Changing a minibinder against a DUF1667 domain-containing protein

The target is a DUF1667 domain-containing protein from Clostridia: MQTTKVTCVICPVGCEIEVDHELVNGVETVKEVRNNKCPRGLKYASAEVVNPERVLTSTVRINGGEFARIPVKSEKPVPKSSLFECMKQIRQITVTSPVKMGDVIIPNVAGTGINIIATHNG

The starting minibinder: QRWDFVFKDSDGIKLYVNSDGYMYIELADGTRYAVSSGKFDKETSDALAEIVNKYDLPDTEILN

Computed backbone of the complex, before any changes:
């Protein structure tokens, strides 16, 4: 059993939520949540403890255009545990201009099922 | 705000970004300002492209 403190970012209240959790058969399992002011905070803090996710923001190298780097992001949140591998894959590629905003740069990044997309034309 | 990533160079310039698309820059002289209103809109993407190319910020570090 361990307790993790999570600051809720869902609303302006900014609750300092305490989540009691433990591994059960290799899976992080929430046992109790305290100090949340609303159901969204409970859901947020529980998810943050069990399987934190992030919208990855980075850049890729590009040749043949105005920029040396083009911003990219994950199309959907990726597991935080996958971020390092995601960034490793992003760092290993160089794309060739032209690139349009929304283009898929890396499909299924790090085996997540989530695409890395360009957020700016290049 | 929770900052999830930082783009930085050896000259002390840092660009912080989070999963909601808010961005904040710290210049080498310590000057600091917000550079986006968030949400990965066109303004945010334009600012990110300009900043990383102007200051040559190739690297992203995971913060949280």

All structures and binding outcomes here are computed predictions, and none has been confirmed by measurement.

How is binding affected by Pro58→Thr in the binder? Positively, the prediction says. The proline, in the binder's fifth strand, makes a backbone hydrogen bond to the target's Arg69, whereas threonine only grazes that residue. Binder Asp59 also loses its salt bridge to target Arg91, and binder Thr60 its hydrogen bond to target Ser58. These losses do not explain a gain, though threonine may suit a strand better than proline does. This variant becomes the incumbent, the best design so far, on which the next round builds.

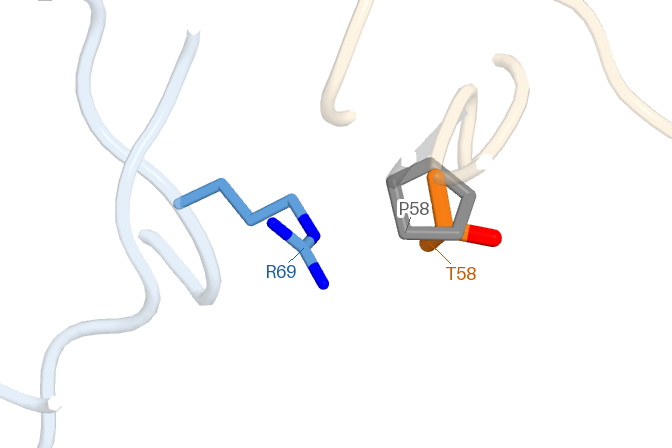
Pro58→Thr beside target Arg69, with the old side chain gray, the new one orange and the target's residues blue. Here and below, any dashes link polar atoms that lie close in one sampled model; the text goes by what most predictions agree on, which may be fewer bonds.

What outcome is expected from Ser19→Leu + Val52→Leu + Asn64→Gln? Binding is likely much impaired relative to the incumbent, and the variant cannot be placed reliably on the target. In the incumbent, loop residue Ser19 lies against the target's Arg54 and Val55 and hydrogen bonds to the Val55 backbone. Val52, in the binder's helix, meets target Thr59, and the terminal Asn64 makes a backbone hydrogen bond to Arg54. All the replacements are larger and leucine has no hydroxyl, so crowding or a lost bond could be responsible.

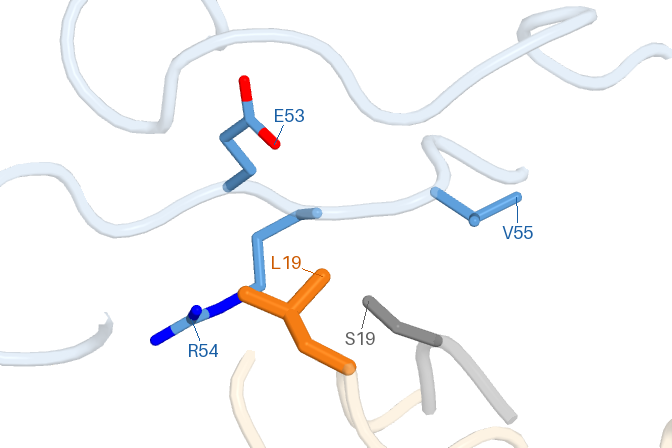
Ser19→Leu, laid onto the earlier design's pose, with target Glu53, Arg54 and Val55.

Would Ser45→Asp + Asn53→Ser + Asn64→Gln outcompete the incumbent for the target? No, it is predicted to lose by a wide margin, with no dependable binding pose. The incumbent's helix grips the target's backbone through Ser45, at Thr119, and Asn53, at Ala68 and Arg69. Aspartate cannot donate a hydrogen bond as serine can, and serine may be too short to replace asparagine. Asn64→Gln is again present, so the blame cannot be divided.

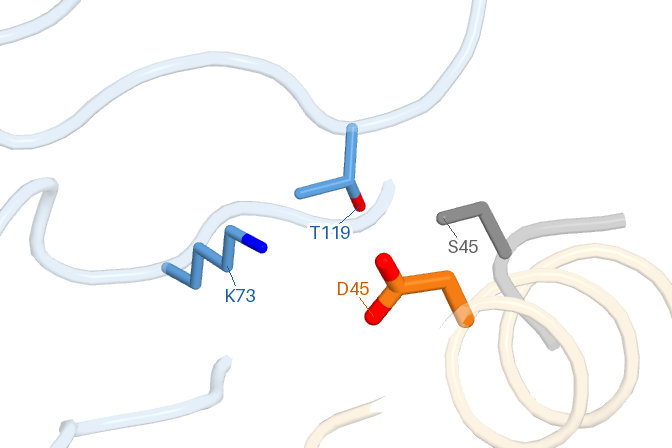
Ser45→Asp with target Lys73 and Thr119.

Is it true that Phe40→Gln + Ser45→His + Ile62→Met would leave binding unaffected? No, predicted binding drops sharply, and the arrangement of the complex becomes uncertain. Phe40, in a binder loop, covers the target's Val55 and Lys73, while Ile62, in the fifth strand, rests on the target's helical Leu83, Phe84 and Met87. Glutamine makes the first patch more polar, methionine is more flexible at the second, and histidine adds bulk beside target Thr119. Any of these might matter.

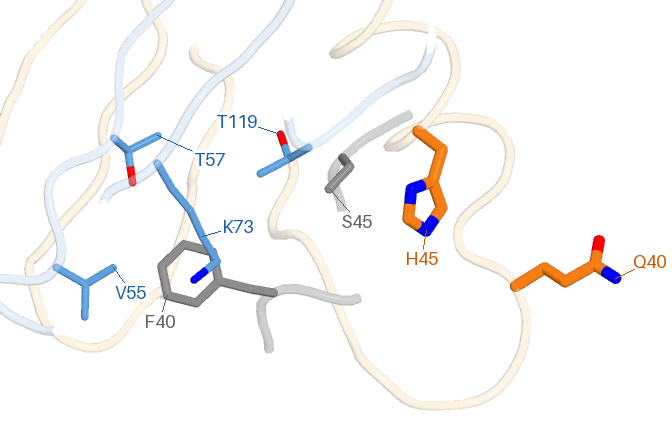
Ser45→His and Phe40→Gln, laid onto the earlier design's pose, with target Val55, Thr57, Lys73 and Thr119.

What does Lys39→Asp + Asp46→Lys do to affinity? It lowers the predicted affinity. Loop position 39 makes no lasting contact with the target in either form. On the binder's helix, Asp46 hydrogen bonds to the target's His120, while lysine keeps the contact but loses the bond. Added contacts from binder Phe5 to target Val55 and binder Phe40 to target Thr57 evidently do not compensate. The missing bond is a plausible cause, though the two charge reversals are not tested separately.

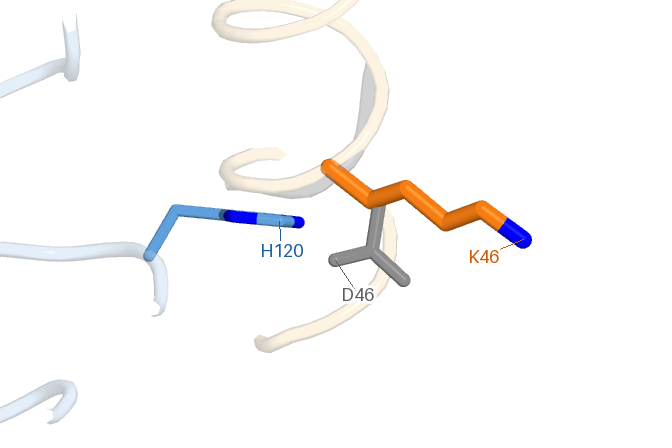
Asp46→Lys beside target His120.

How is binding affected by Asp20→Glu? In the prediction it isn't, really. Aspartate in this binder loop just brushes the target's Val9, and the longer glutamate settles against it. The charge is the same, and an acidic side chain probably gains little from a nonpolar neighbor. The incumbent remains the design carrying only Pro58→Thr.

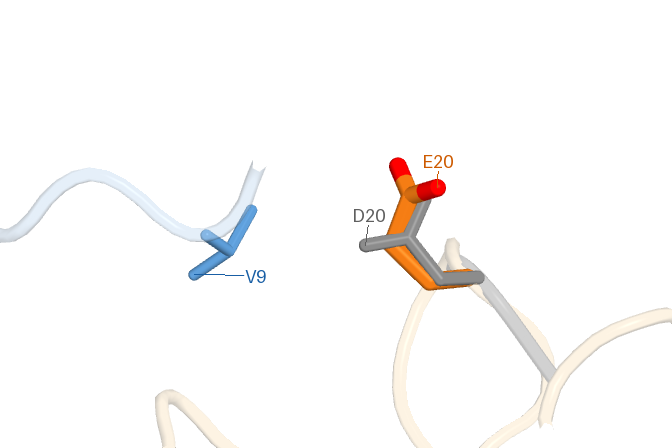
Asp20→Glu beside target Val9.

What is the expected outcome of Thr60→Ser? Binding is likely far poorer than the incumbent's. Thr60, in the binder's fifth strand, presses against the target's Met87 and makes a backbone hydrogen bond to Arg91. Serine hardly reaches either. It retains the hydroxyl but lacks the methyl group, which suggests that threonine's branched shape fills the space by the target helix and helps hold the strand in place.

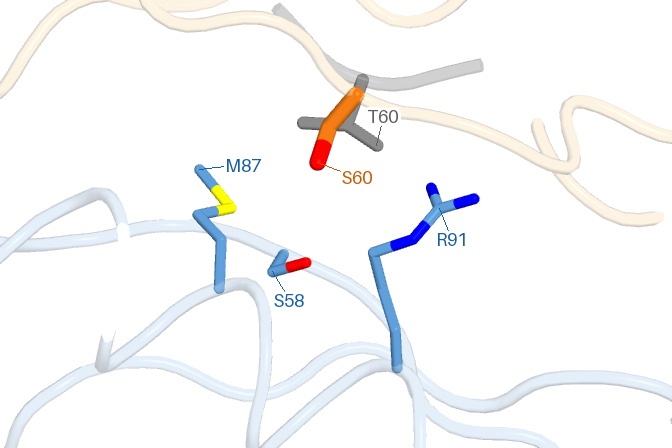
Thr60→Ser with target Ser58, Met87 and Arg91.

Would the Leu48→Glu variant outcompete the incumbent? No, it would plausibly lose heavily, and the prediction finds no trustworthy pose for it. Leu48 extends from the binder's helix onto Pro71, in a target strand. A proline ring offers a nonpolar surface, so putting a carboxylate there probably strips water from a charged group without giving it a partner.

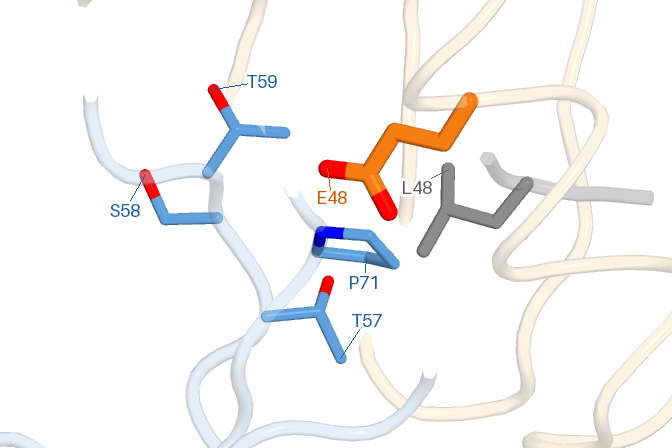
Leu48→Glu with target Thr57, Ser58, Thr59 and Pro71.

Is it true that Asp4→Glu + Asp20→Pro would leave binding as it is? No, computed binding falls steeply, and the docking is unreliable. Asp4, in the binder's first strand, forms a salt bridge with the target's Arg54. Glutamate keeps the charge but may carry it too far. Asp20 has only a faint contact with target Val9 and tolerated glutamate, but proline could distort the loop next to binder Ser19. Either explanation remains open.

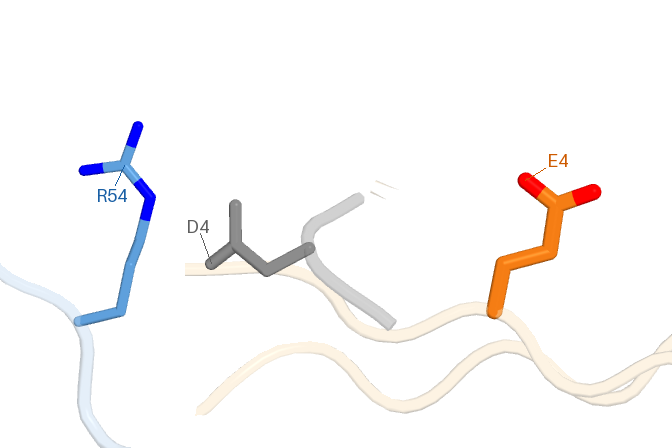
Asp4→Glu, laid onto the earlier design's pose, beside target Arg54.

What does Asp4→His + Asn53→Tyr do to affinity? It greatly lowers the predicted affinity and leaves no convincing complex. Histidine removes the negative charge that pairs with the target's Arg54. Tyrosine puts a large ring where binder Asn53 fits against target Phe67 and bonds to the backbone of Ala68 and Arg69. Both changes threaten specific polar interactions, and their effects cannot be separated.

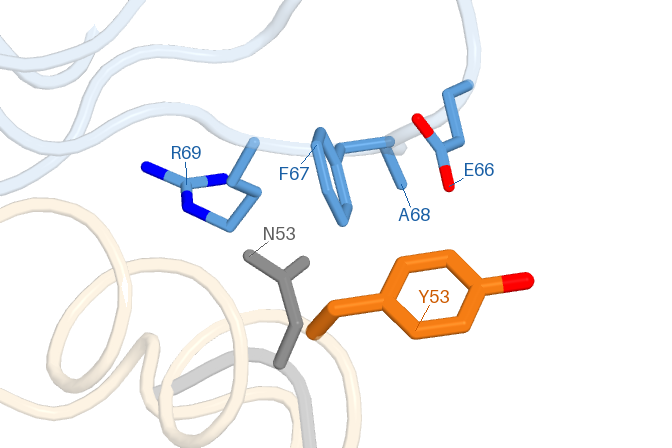
Asn53→Tyr with target Glu66, Phe67, Ala68 and Arg69.

How is binding affected by Phe7→Tyr + Ser19→Tyr + Ala49→Met? Very negatively in the prediction, which settles on no clear pose. Phe7, in the binder's first strand, lies across the target strand at Thr57, Ser58 and Thr59. Binder Ser19 sits close to the backbone of target Val55, and Ala49, on the binder's helix, faces target Pro71 and His120. Each replacement adds size, so the surfaces may no longer meet, though which site objects is unknown.

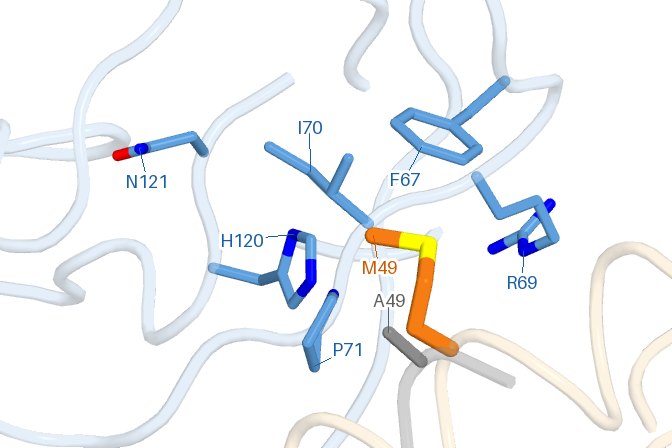
Ala49→Met with target Phe67, Arg69, Ile70, Pro71, His120 and Asn121.

What outcome is expected from Phe7→Tyr + Phe40→Leu + Leu48→Gln? Binding is likely much weaker than the incumbent's, and the pose is in doubt. Tyrosine again adds a hydroxyl near the target strand, and leucine offers less surface to the target's Val55 and Lys73. Glutamine brings a polar group to target Pro71, echoing the poor result with glutamate at binder position 48. That makes it a suspect, but it is not isolated here.

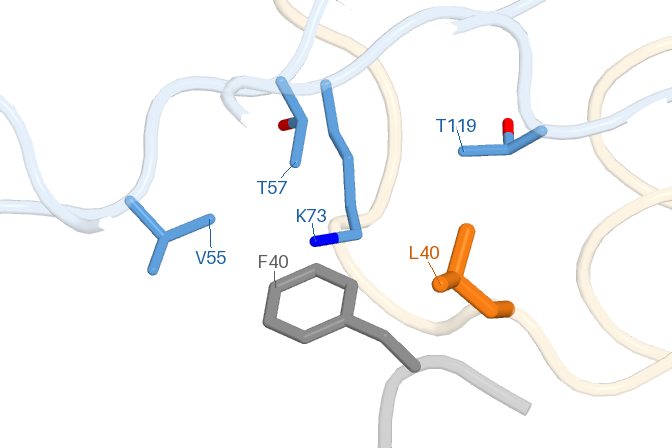
Phe40→Leu with target Val55, Thr57, Lys73 and Thr119.

Would Thr60→Asp outcompete the incumbent? No, it is expected to lose badly, and it finds no secure position on the target. Aspartate might seem a good partner for the target's Arg91, but binder Thr60 bonds to that residue through the backbone and otherwise leans on target Met87. Like serine, aspartate lacks threonine's methyl branch, so both results suggest that shape and nonpolar contact matter here.

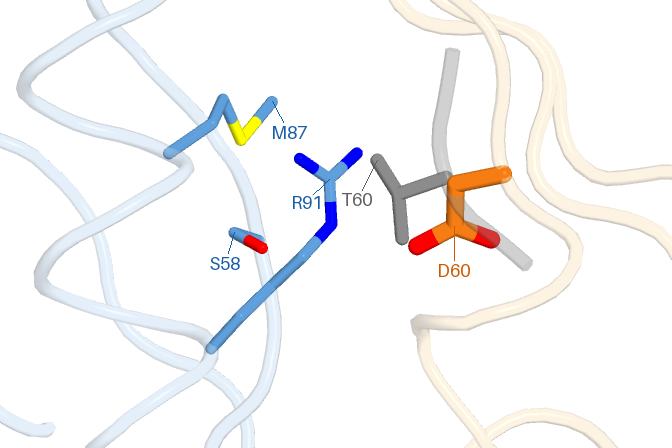
Thr60→Asp, laid onto the earlier design's pose, with target Ser58, Met87 and Arg91.

Is it true that Ala49→Val would leave binding unaffected? Yes, predicted binding is essentially the same. Valine keeps alanine's contacts with the target's Pro71 and His120 and also reaches Phe67 and Ile70. Nearby on the helix, however, binder Ser45 and Asp46 no longer nestle against target Thr119 and His120, respectively. The gains and losses may cancel, and valine is not carried forward.

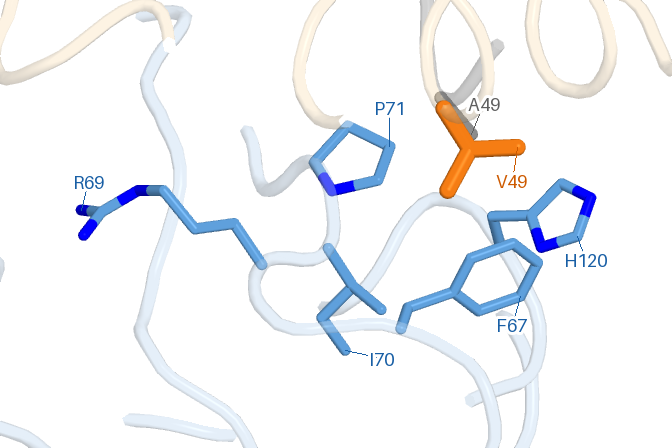
Ala49→Val with target Phe67, Arg69, Ile70, Pro71 and His120.

What does Phe7→Ile + Leu48→Met do to affinity? It raises the predicted affinity. Where phenylalanine spans the target's Thr57 to Thr59, isoleucine touches only Ser58, but methionine keeps target Pro71 and extends to Thr57. Binder Thr60 now contacts target Ser58 and regains its hydrogen bond there, while binder Phe5 gains target Arg54 and gives up Met87. A smaller side chain and a more flexible one, both nonpolar, may let the surfaces settle together. The credit belongs to the pair, and both enter the new incumbent.

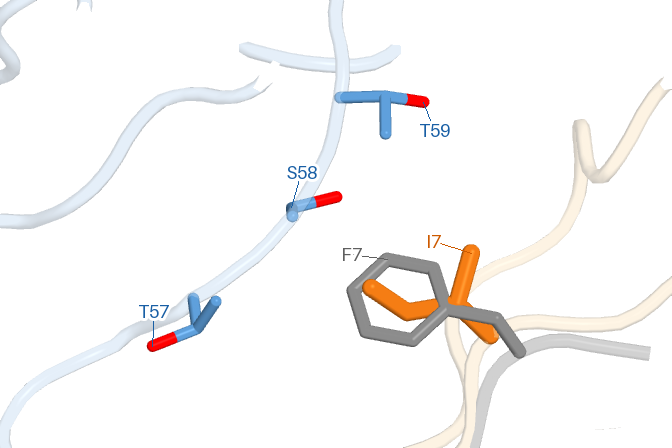
Phe7→Ile with target Thr57, Ser58 and Thr59.

How is binding affected by Phe5→Leu? Very negatively, according to the prediction, with no credible pose remaining. From the binder's first strand, Phe5 reaches the target's Arg54 and Leu56 in a loop and Leu83 in a helix. Leucine is also hydrophobic, so the loss suggests that the size and flat face of the ring are needed to span this site.

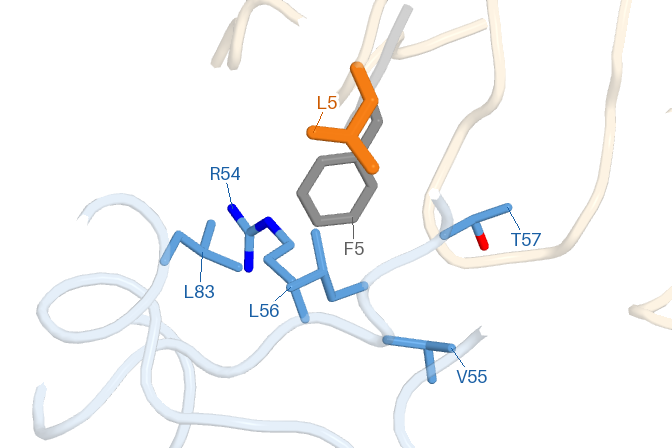
Phe5→Leu with target Arg54, Val55, Leu56, Thr57 and Leu83.

What outcome is expected from Ile13→Asp + Ala49→Leu + Thr58→Asp? Binding is likely improved relative to the incumbent. Position 13, in the binder's second strand, has no persistent target contact before or after. Leu49 adds the target's Phe67 and Ile70 to Pro71 and His120, and Asp58 adds a salt bridge to the contact with target Arg69. That arginine also gains a salt bridge from binder Asp56 and contact from binder Asn53. Binder Ile7 picks up target Thr57, while binder Ser45 loosens against target Thr119.

Valine reached the same residues as Leu49 without a predicted benefit, so leucine's fit or the new charge pairing may make the difference. No variant separates them, and all three changes pass into the incumbent.

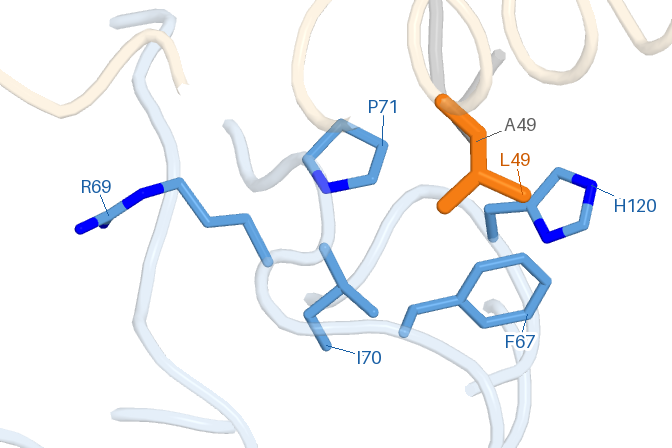
Ala49→Leu with target Phe67, Arg69, Ile70, Pro71 and His120.

Would Lys42→Arg + Leu49→Met + Asp58→Glu outcompete the incumbent? No, it is predicted to fall far behind, without a well-defined pose. Lys42, on the binder's helix, has no regular contact with the target. Methionine replaces leucine's branched fit against the target's Phe67, Ile70, Pro71 and His120, and glutamate lengthens the side chain paired with target Arg69. Each swap keeps its chemical class, which points to geometry, although no single change can be blamed.

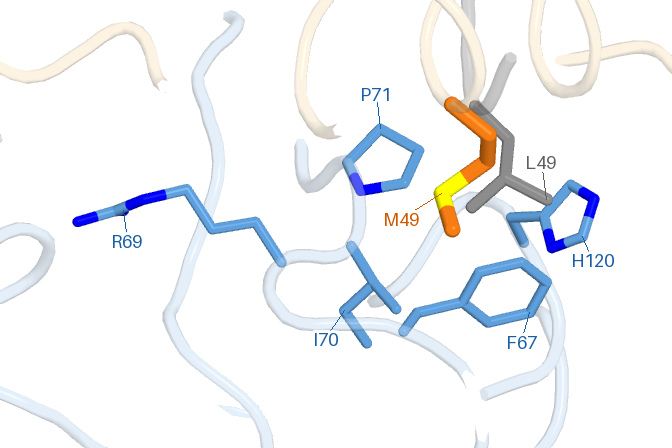
Leu49→Met with target Phe67, Arg69, Ile70, Pro71 and His120.

Is it true that Leu49→Tyr + Leu57→Gln would leave binding unaffected? No, modelled binding drops a long way, and the complex is poorly determined. Tyrosine may be too large for the hollow by the target's Phe67 and Pro71. Leu57, in a binder loop, makes a backbone hydrogen bond to target Thr59. Glutamine could in principle keep that bond, but losing leucine might unsettle the loop. The incumbent stands.

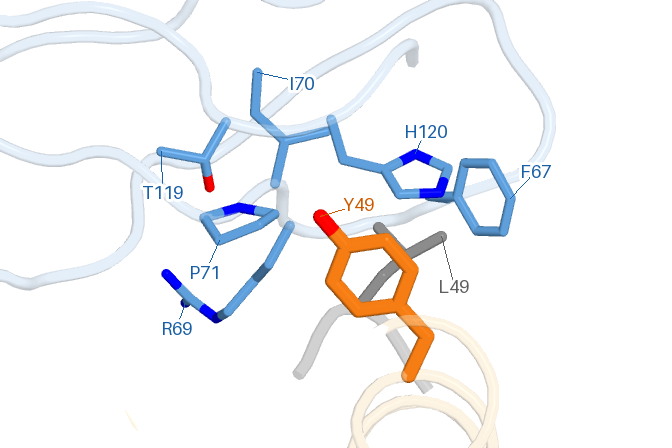
Leu49→Tyr, laid onto the earlier design's pose, with target Phe67, Arg69, Ile70, Pro71, Thr119 and His120.

Which design comes out best overall? It is the one carrying Phe7→Ile + Ile13→Asp + Leu48→Met + Ala49→Leu + Pro58→Asp, the last by way of threonine. It is predicted to bind far better than the starting design, and its interface is modelled with confidence.

Its sequence: QRWDFVIKDSDGDKLYVNSDGYMYIELADGTRYAVSSGKFDKETSDAMLEIVNKYDLDDTEILN

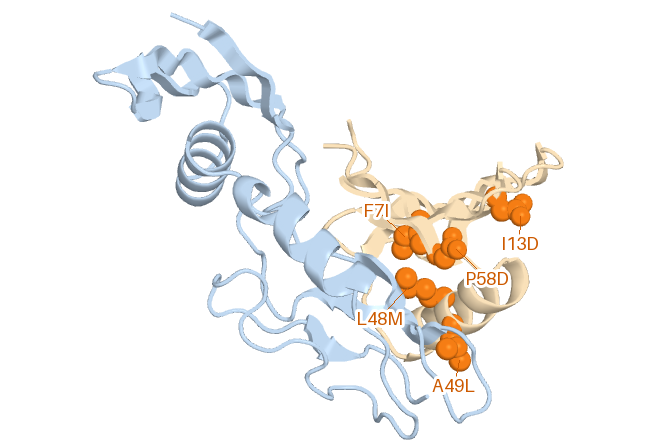
The whole final complex, with the target pale blue, the binder pale orange and the side chains that differ from the start as orange spheres.

What does this target want from a binder? The predictions favor closely fitted nonpolar side chains at the core of the interface. The clearest cases, supported by single changes, are binder Phe5 against the target's Arg54 to Leu56 and Leu83, a nonpolar residue at binder position 48 over target Pro71, and binder Thr60 between target Ser58 and Met87. Ile7 along the target strand, Met48 and Leu49 by target Phe67 and Ile70 are favored as parts of combinations. Binder Phe40 on target Val55 and Lys73, and binder Ile62 on target Leu83 and Met87, complete this surface.

Around it, the predictions favor short polar side chains: binder Asp4 for target Arg54, binder Asp56 and Asp58 for target Arg69, and binder Asp46 for target His120. Binder Ser19, Ser45 and Asn53 bond to the target's backbone. The evidence for these comes from modelled contacts and grouped changes, so it is less firm.

The predictions disfavor leucine at binder position 5, glutamate at 48, and serine or aspartate at 60. With less certainty, they disfavor tyrosine at 7, methionine or tyrosine at 49, larger residues at 19 and 45, and glutamate in place of the aspartates at 4 and 58. Extra contacts alone, as with Glu20 or Val49, bring no predicted gain.